User: The target is the bacterial addiction module toxin RelE: MPKYEVYFKSSAEKELYRLDSKLIKLVLSKIELLSFNPRGKGAIKLKGNVSYRYRIGDYRIIYEIDEIRKIVTVFRIRHRKDVYRGF

The starting nanobody is: EVQLVESGGGLVQPGRSLTLSCAASGSAFNVNAYGWYRQAPGKQRELVAAIWIRDTNYADSVKGRFTISRDNAKNSIYLQMNSLRPEDTALYYCARYSFALERFAYWGQGTQVTVSS

Predicted starting complex, target first:
């Protein structure tokens, strides 16, 4: 299968840094798996935009896929509660 | 793409010092784990030093002589090698850990260090 290059927006990097080390390892492990199959089991396309969601425990990874360039861009790593606060 | 480019190798006399550098590409540099490995002719590649965030680990043969460090602003990893010995002669590789594979899985081309009179 084609391999995707993964990039983090600065907001996602900052959110990653604030996690404890055990959760950082888990998040990085799962994001690496997305580089092989970003639309696999557990990935949910968000209605009304090009974004995807992948859940890790109480957190969600929000990302986009550029199929032409084979790039996955991670925009946010948010606690489930925080994702809904903007309503 | 993860790319690792080593530099700073060379020929040095025993007892001298040398600093290796590794330029790492990709995002999230400051949360990933990196290491220096070395391989002498006819031997298996061995871990020399590793760094993750602020945690460091060293092979017993280099403790007190070698120091691994990182500069997050430059996305670079360094190996300061002091009190070099002929047995430190090897091809030195920069490597990045894969959390999915649970091993070092991304490698540079290597830089040669030769310690000889």
């Amino acid at each position: 299968m084609p391999k995707y290059e993964v990039y983090f927006k600065s907001s996602a990097e900052k959110e990653l840094y604030r996690l404890d080390s055990k959760l950082i390892k888990l998040v990085l492990s799962k994001i690496e798996l997305l580089s092989f199959n970003p639309r696999g089991k557990g990935a949910i396309k968000l209605k009304g935009n090009v974004s995807y969601r992948y859940r890790i425990g109480d957190y969600r990874i929000i990302y986009e896929i550029d199929e032409i360039r084979k790039i996955v861009t991670v925009f946010r790593i948010r606690h489930r509660k925080d994702v809904y606060r903007g309503f | 793409e993860v790319q690792l480019v080593e530099s700073g190798g060379g020929l040095v006399q025993p007892g001298r010092s040398l600093t290796l550098s590794c330029a790492a590409s990709g995002s999230a540099f400051n949360v990933n784990a990196y290491g220096w490995y070395r391989q002498a002719p006819g031997k298996q590649r061995e871990l020399v030093a590793a760094i993750w965030i602020r945690d460091t680990n060293y092979a017993d043969s280099v403790k007190g002589r070698f120091t691994i460090s990182r500069d997050n602003a430059k996305n670079s990893i360094y190996l300061q090698m002091n009190s070099l010995r002929p047995e430190d002669t090897a091809l030195y590789y920069c490597a990045r850990y894969s959390f999915a594979l649970e091993r070092f899985a991304y490698w540079g081309q290597g830089t040669q260090v030769t310690v000889s009179s």

Where does it sit?

Advisor: Its CDR loops meet a RelE strand, Glu5 to Phe8, and a helical surface running from Leu16 to Glu32. All structures and binding outcomes here are computed rather than measured. Numbering is sequential along each chain, with no antibody scheme. Each step mutates the template, the best design so far.

User: What does Phe99 to Asn do in CDR3?

Advisor: It is predicted to weaken binding. Phe99 rests against target Lys25, Leu28 and Ser29, while the mutant has no reliable placement. Small, polar Asn probably cannot replace the ring's packing.

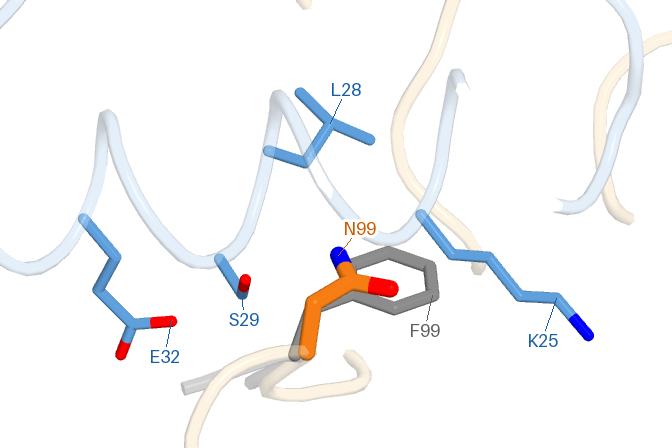
Phe99 to Asn, with the old side chain gray, the new one orange, and target Lys25, Leu28, Ser29 and Glu32 blue. Only one of the repeated predictions is pictured each time, with dashes for its possible hydrogen bonds; the discussion ignores those that don't recur across predictions.

User: And Ala28 to Pro in CDR1, with Trp52 to Phe in CDR2?

Advisor: Predicted binding is about unchanged, so the template stays. Pro28 loses alanine's contact with target Phe8. Phe52 keeps target Ser21 and Lys25 and adds Ile24, while binder Arg54 gains a hydrogen bond to target Tyr17. Gains and losses may cancel.

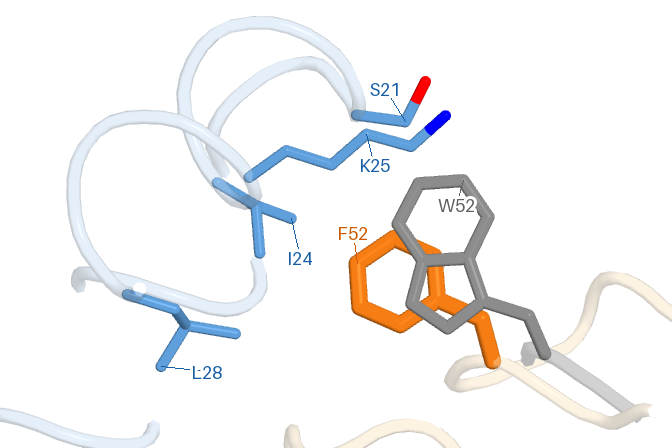
Trp52 to Phe, with target Ser21, Ile24, Lys25 and Leu28.

User: What about Asn32 to Ser in CDR1?

Advisor: This is predicted to strengthen binding and joins the template. Asn32 only grazes target Leu28, and Ser32 makes no lasting contact. The benefit may be indirect, since binder Ser27 gains hydrogen bonds to target Glu5.

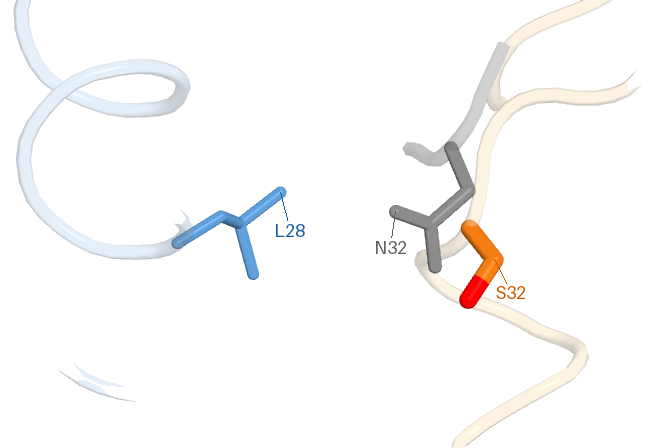
Asn32 to Ser, with target Leu28.

User: Ile53 to Met, in CDR2?

Advisor: Binding is predicted to weaken. Both side chains lie against target Tyr17, but binder Ser27 loses its contact with target Tyr7. The local contacts offer no explanation.

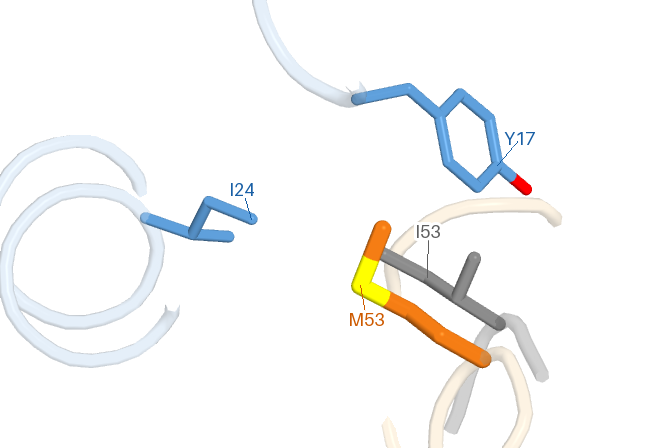
Ile53 to Met, with target Tyr17 and Ile24.

User: How about Trp52 to Met with Phe99 to Asn?

Advisor: The pair is predicted to weaken binding greatly. The template's two rings cover target Ile24, Lys25, Leu28 and Ser29, and the mutant cannot be placed confidently. Asn99 alone costs less, on the earlier template, suggesting that Trp52 matters too.

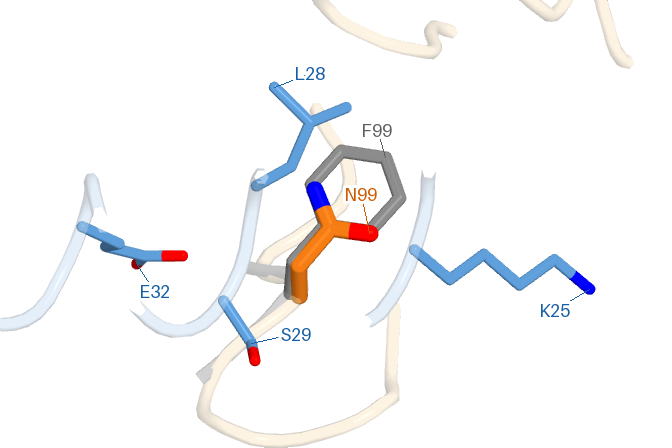
Phe99 to Asn, with target Lys25, Leu28, Ser29 and Glu32.

User: Ser98 to Lys with Tyr106 to Asn, both in CDR3?

Advisor: Much weaker binding is predicted. Ser98 hydrogen-bonds to target Glu32, and Tyr106 brushes target Pro2 and Glu32. The mutant has no dependable binding geometry. Lysine could complement glutamate's charge but may be too long here, though neither mutation is isolated.

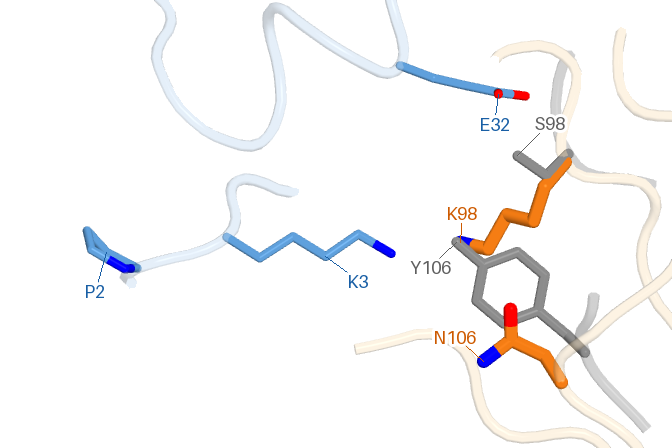
Ser98 to Lys and Tyr106 to Asn, with target Pro2, Lys3 and Glu32.

User: And Tyr106 to His alone?

Advisor: It is predicted to weaken binding, leaving the nanobody's placement uncertain. Tyrosine's faint contacts with target Pro2 and Glu32 hardly explain this, though histidine's shorter reach may matter.

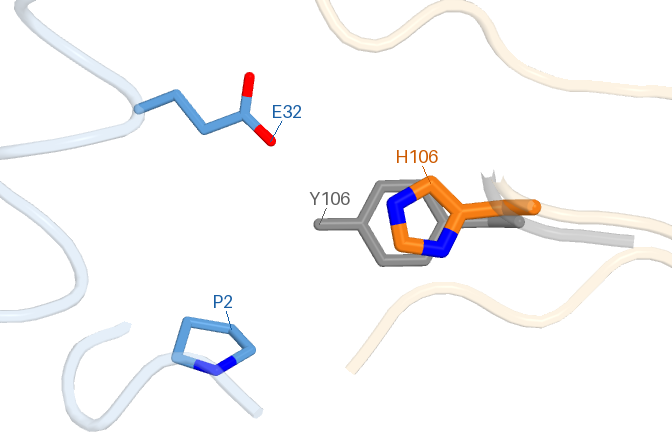
Tyr106 to His, with target Pro2 and Glu32.

User: What does Ser27 to Ala do in CDR1?

Advisor: This step is predicted to weaken binding sharply. Ser27 lies along target Glu5, Val6 and Tyr7, hydrogen-bonding to Glu5 and the Val6 backbone. Alanine yields no convincing complex, probably because it lacks the hydroxyl that anchors the loop.

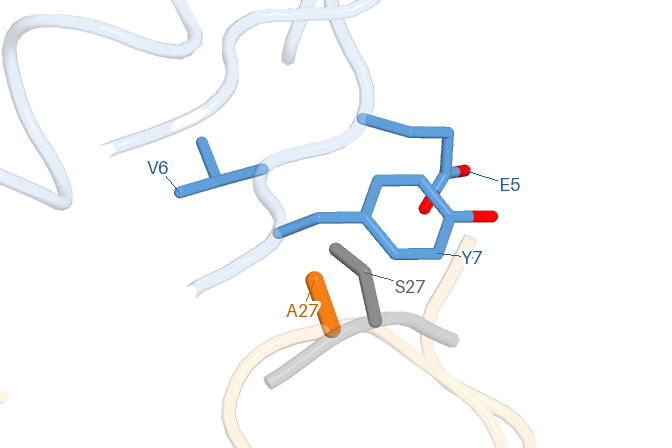
Ser27 to Ala, with target Glu5, Val6 and Tyr7.

User: And Ser27 to Thr?

Advisor: Predicted binding weakens. Threonine touches target Glu5 and Val6 but loses Tyr7 and serine's hydrogen bonds. Its extra methyl may turn the hydroxyl out of position.

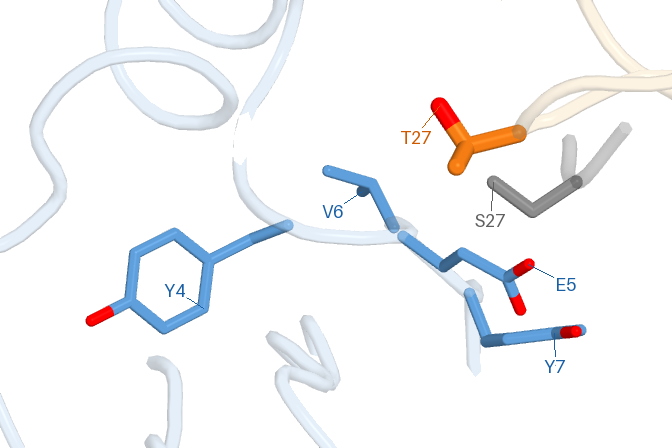
Ser27 to Thr, with target Tyr4, Glu5, Val6 and Tyr7.

User: What about Ala28 to Leu?

Advisor: It is predicted to strengthen binding and is carried forward. Alanine's side chain meets only target Phe8, whereas leucine also reaches Val6 and Ile31. Filling this hydrophobic patch between strand and helix apparently outweighs losing a hydrogen bond from the binder's Ser27 backbone to target Glu5.

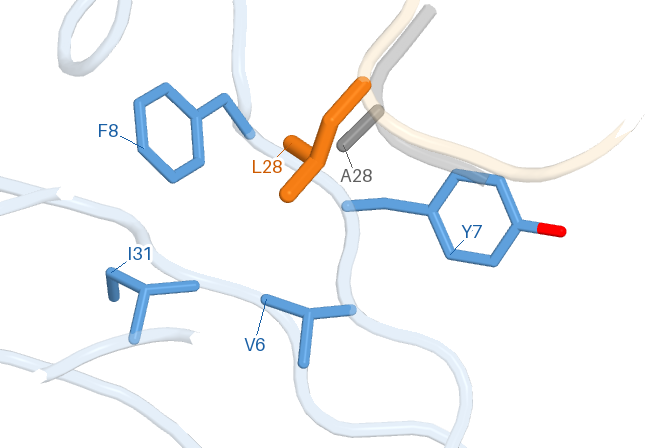
Ala28 to Leu, with target Val6, Tyr7, Phe8 and Ile31.

User: Ile53 to Tyr, together with Ala100 to Leu in CDR3?

Advisor: Binding is predicted to strengthen, and both enter the template. Tyr53 keeps the contact with target Tyr17. Leu100 retains alanine's packing and backbone hydrogen bond with target Glu32 and adds target Leu33. That extra hydrophobic contact may help, but neither mutation can be credited alone.

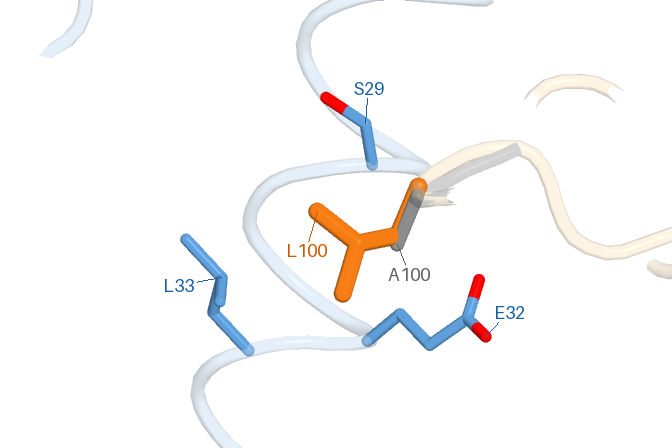
Ala100 to Leu, with target Ser29, Glu32 and Leu33.

User: Phe99 to Tyr with Leu100 to Phe?

Advisor: Together they are predicted to weaken binding. Tyr99 keeps phenylalanine's contacts, but Phe100 stops packing against target Glu32. Binder Trp52 loses target Lys25 and Leu28, and binder Asn30 trades a hydrogen bond with target Glu13 for one with Tyr17. The added bulk may shift neighboring loops.

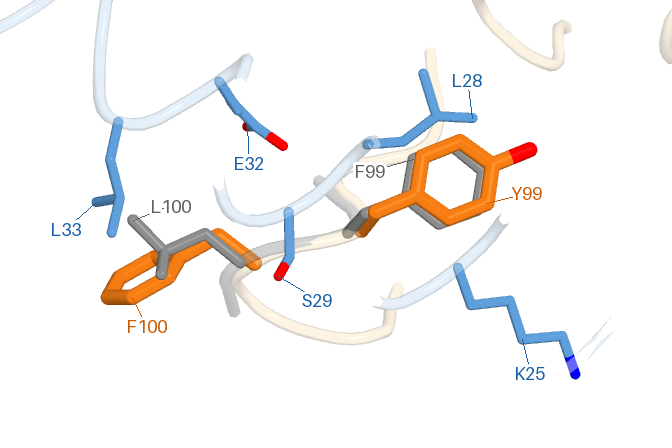
Phe99 to Tyr and Leu100 to Phe, with target Lys25, Leu28, Glu32 and Leu33.

User: How does Val31 to Ile fare in CDR1?

Advisor: It is predicted to weaken binding greatly. Valine nestles among target Phe8, Leu16, Tyr17 and Leu28, and isoleucine adds Glu13. However, hydrogen bonds from binder Leu28 to target Val6 and binder Asn30 to target Glu13 disappear, although new ones form to target Glu5. The pocket may be too tight for another carbon.

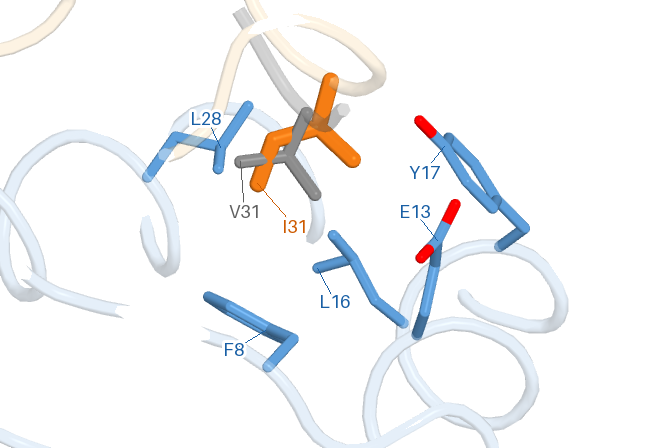
Val31 to Ile, with target Phe8, Glu13, Leu16, Tyr17 and Leu28.

User: And Phe99 to Asp?

Advisor: Predicted binding weakens sharply. Aspartate keeps the backbone hydrogen bond to target Glu32 but brings a negative charge beside it, and both it and binder Trp52 lose contact with target Lys25. Repulsion and reduced packing probably combine.

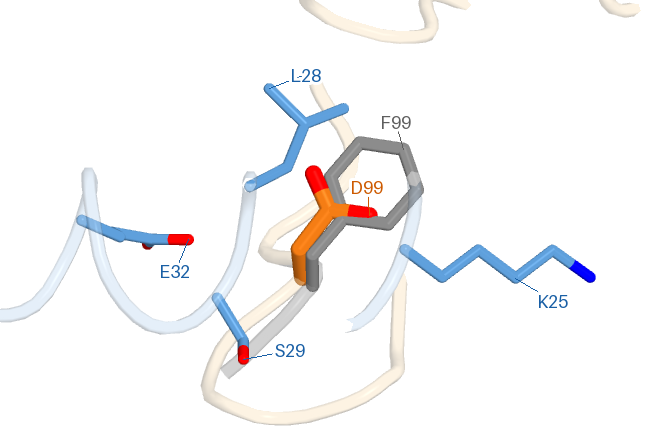
Phe99 to Asp, with target Lys25, Leu28, Ser29 and Glu32.

User: What about Leu28 to Met combined with Phe99 to Asp?

Advisor: The combination is predicted to weaken binding. Met28 keeps target Val6 and Ile31 but loses Phe8, Asp99 again sits near target Glu32, and binder Trp52 loses target Lys25 and Leu28. The contacts do not clearly explain why this costs less than Asp99 alone.

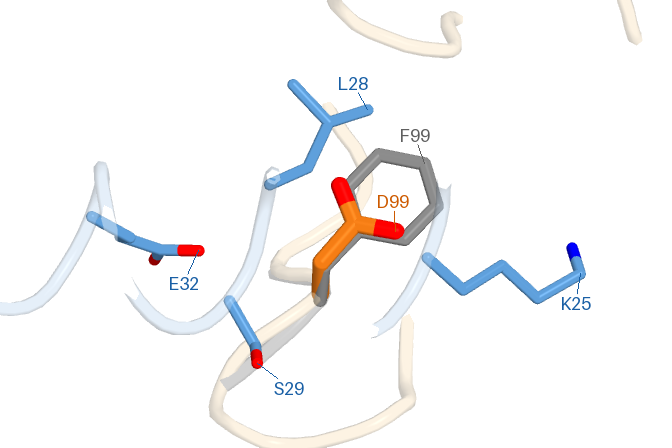
Phe99 to Asp, beside target Lys25, Leu28, Ser29 and Glu32.

User: Leu28 to Ile with Tyr106 to Phe?

Advisor: Weaker binding is predicted. Ile28 no longer reaches target Ile31, and Phe106 lacks the hydroxyl that bonds to target Glu32 in this template. Either loss could be responsible, despite new contacts from binder Ser27 and Val31.

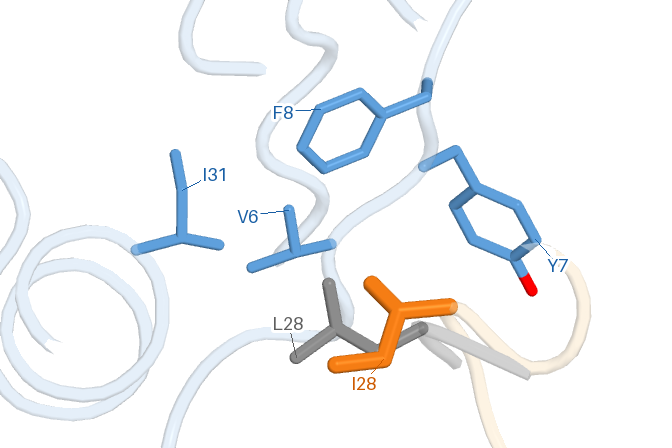
Leu28 to Ile, with target Val6, Tyr7, Phe8 and Ile31.

User: What does Ser27 to Phe do?

Advisor: This mutation is predicted to weaken binding greatly. The ring meets target Val6, Glu32 and Ser35, but serine's hydrogen bond to the Val6 backbone is gone. Extra surface seems a poor substitute for that anchor.

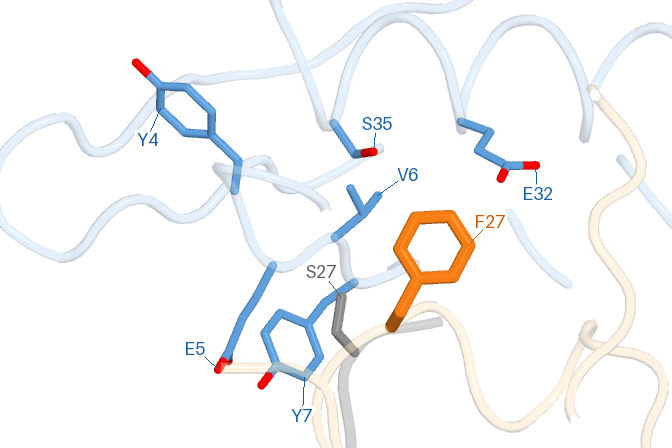
Ser27 to Phe, with target Glu5, Val6, Glu32 and Ser35.

User: And Leu28 to Gly?

Advisor: Binding is predicted to weaken. Glycine keeps the backbone hydrogen bond with target Val6 but gives up leucine's packing against Val6, Phe8 and Ile31. New strand contacts from binder Glu1 and Ser27 apparently cannot compensate.

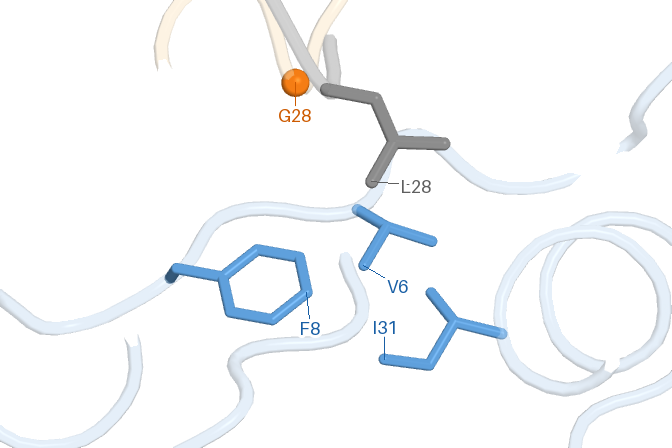
Leu28 to Gly, with target Val6, Phe8 and Ile31.

User: How about Gly26 to Arg in CDR1?

Advisor: Predicted binding stays about level, and the template is kept. Glycine skims target Tyr7 and arginine lies against it, perhaps gaining too little to pay for ordering a long, flexible side chain.

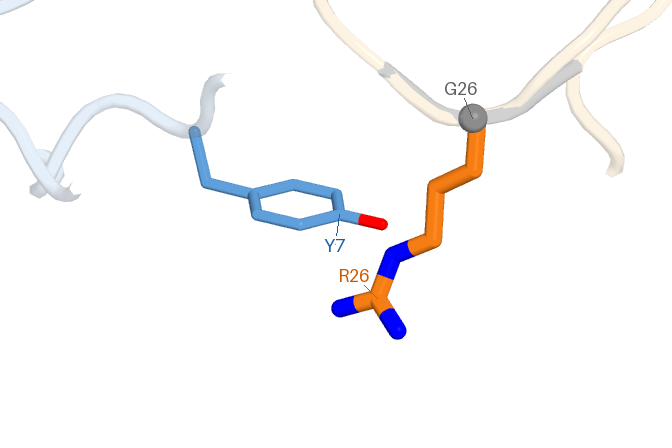
Gly26 to Arg, with target Tyr7.

User: Which design ranks best overall?

Advisor: The one carrying Ala28 to Leu, Asn32 to Ser, Ile53 to Tyr and Ala100 to Leu. It is predicted to bind far more strongly than the start, with moderate confidence in its modelled interface.

Its sequence is: EVQLVESGGGLVQPGRSLTLSCAASGSLFNVSAYGWYRQAPGKQRELVAAIWYRDTNYADSVKGRFTISRDNAKNSIYLQMNSLRPEDTALYYCARYSFLLERFAYWGQGTQVTVSS

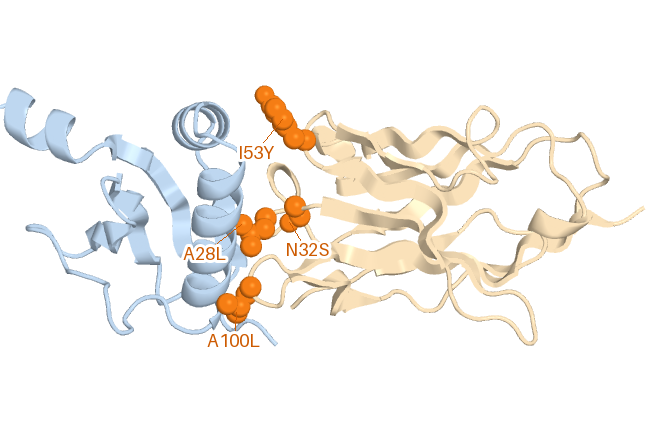
The whole final complex, with RelE pale blue, the nanobody pale orange and side chains that differ from the start as orange spheres.

User: What does this target want from a binder?

Advisor: In CDR1, the predictions favor a precise fit: Ser27 bonding to the target strand, Leu28 filling the adjacent hydrophobic patch, and compact Val31 in its pocket. Asn30 bonds to target Glu13, and Ser32 seems to help indirectly.

Along the helical surface, they favor aromatics at binder positions 52 and 99 over target Lys25 and Leu28. Binder Tyr53 and Leu100, supported only as a pair, meet target Tyr17 and Leu33. Target Glu32 takes hydrogen bonds from the CDR3 backbone and from the hydroxyls of binder Ser98 and Tyr106.

On the binder, the predictions argue against replacing Ser27 or Tyr106, enlarging Val31, removing the side chain of Leu28, or putting a small polar or acidic residue at position 99.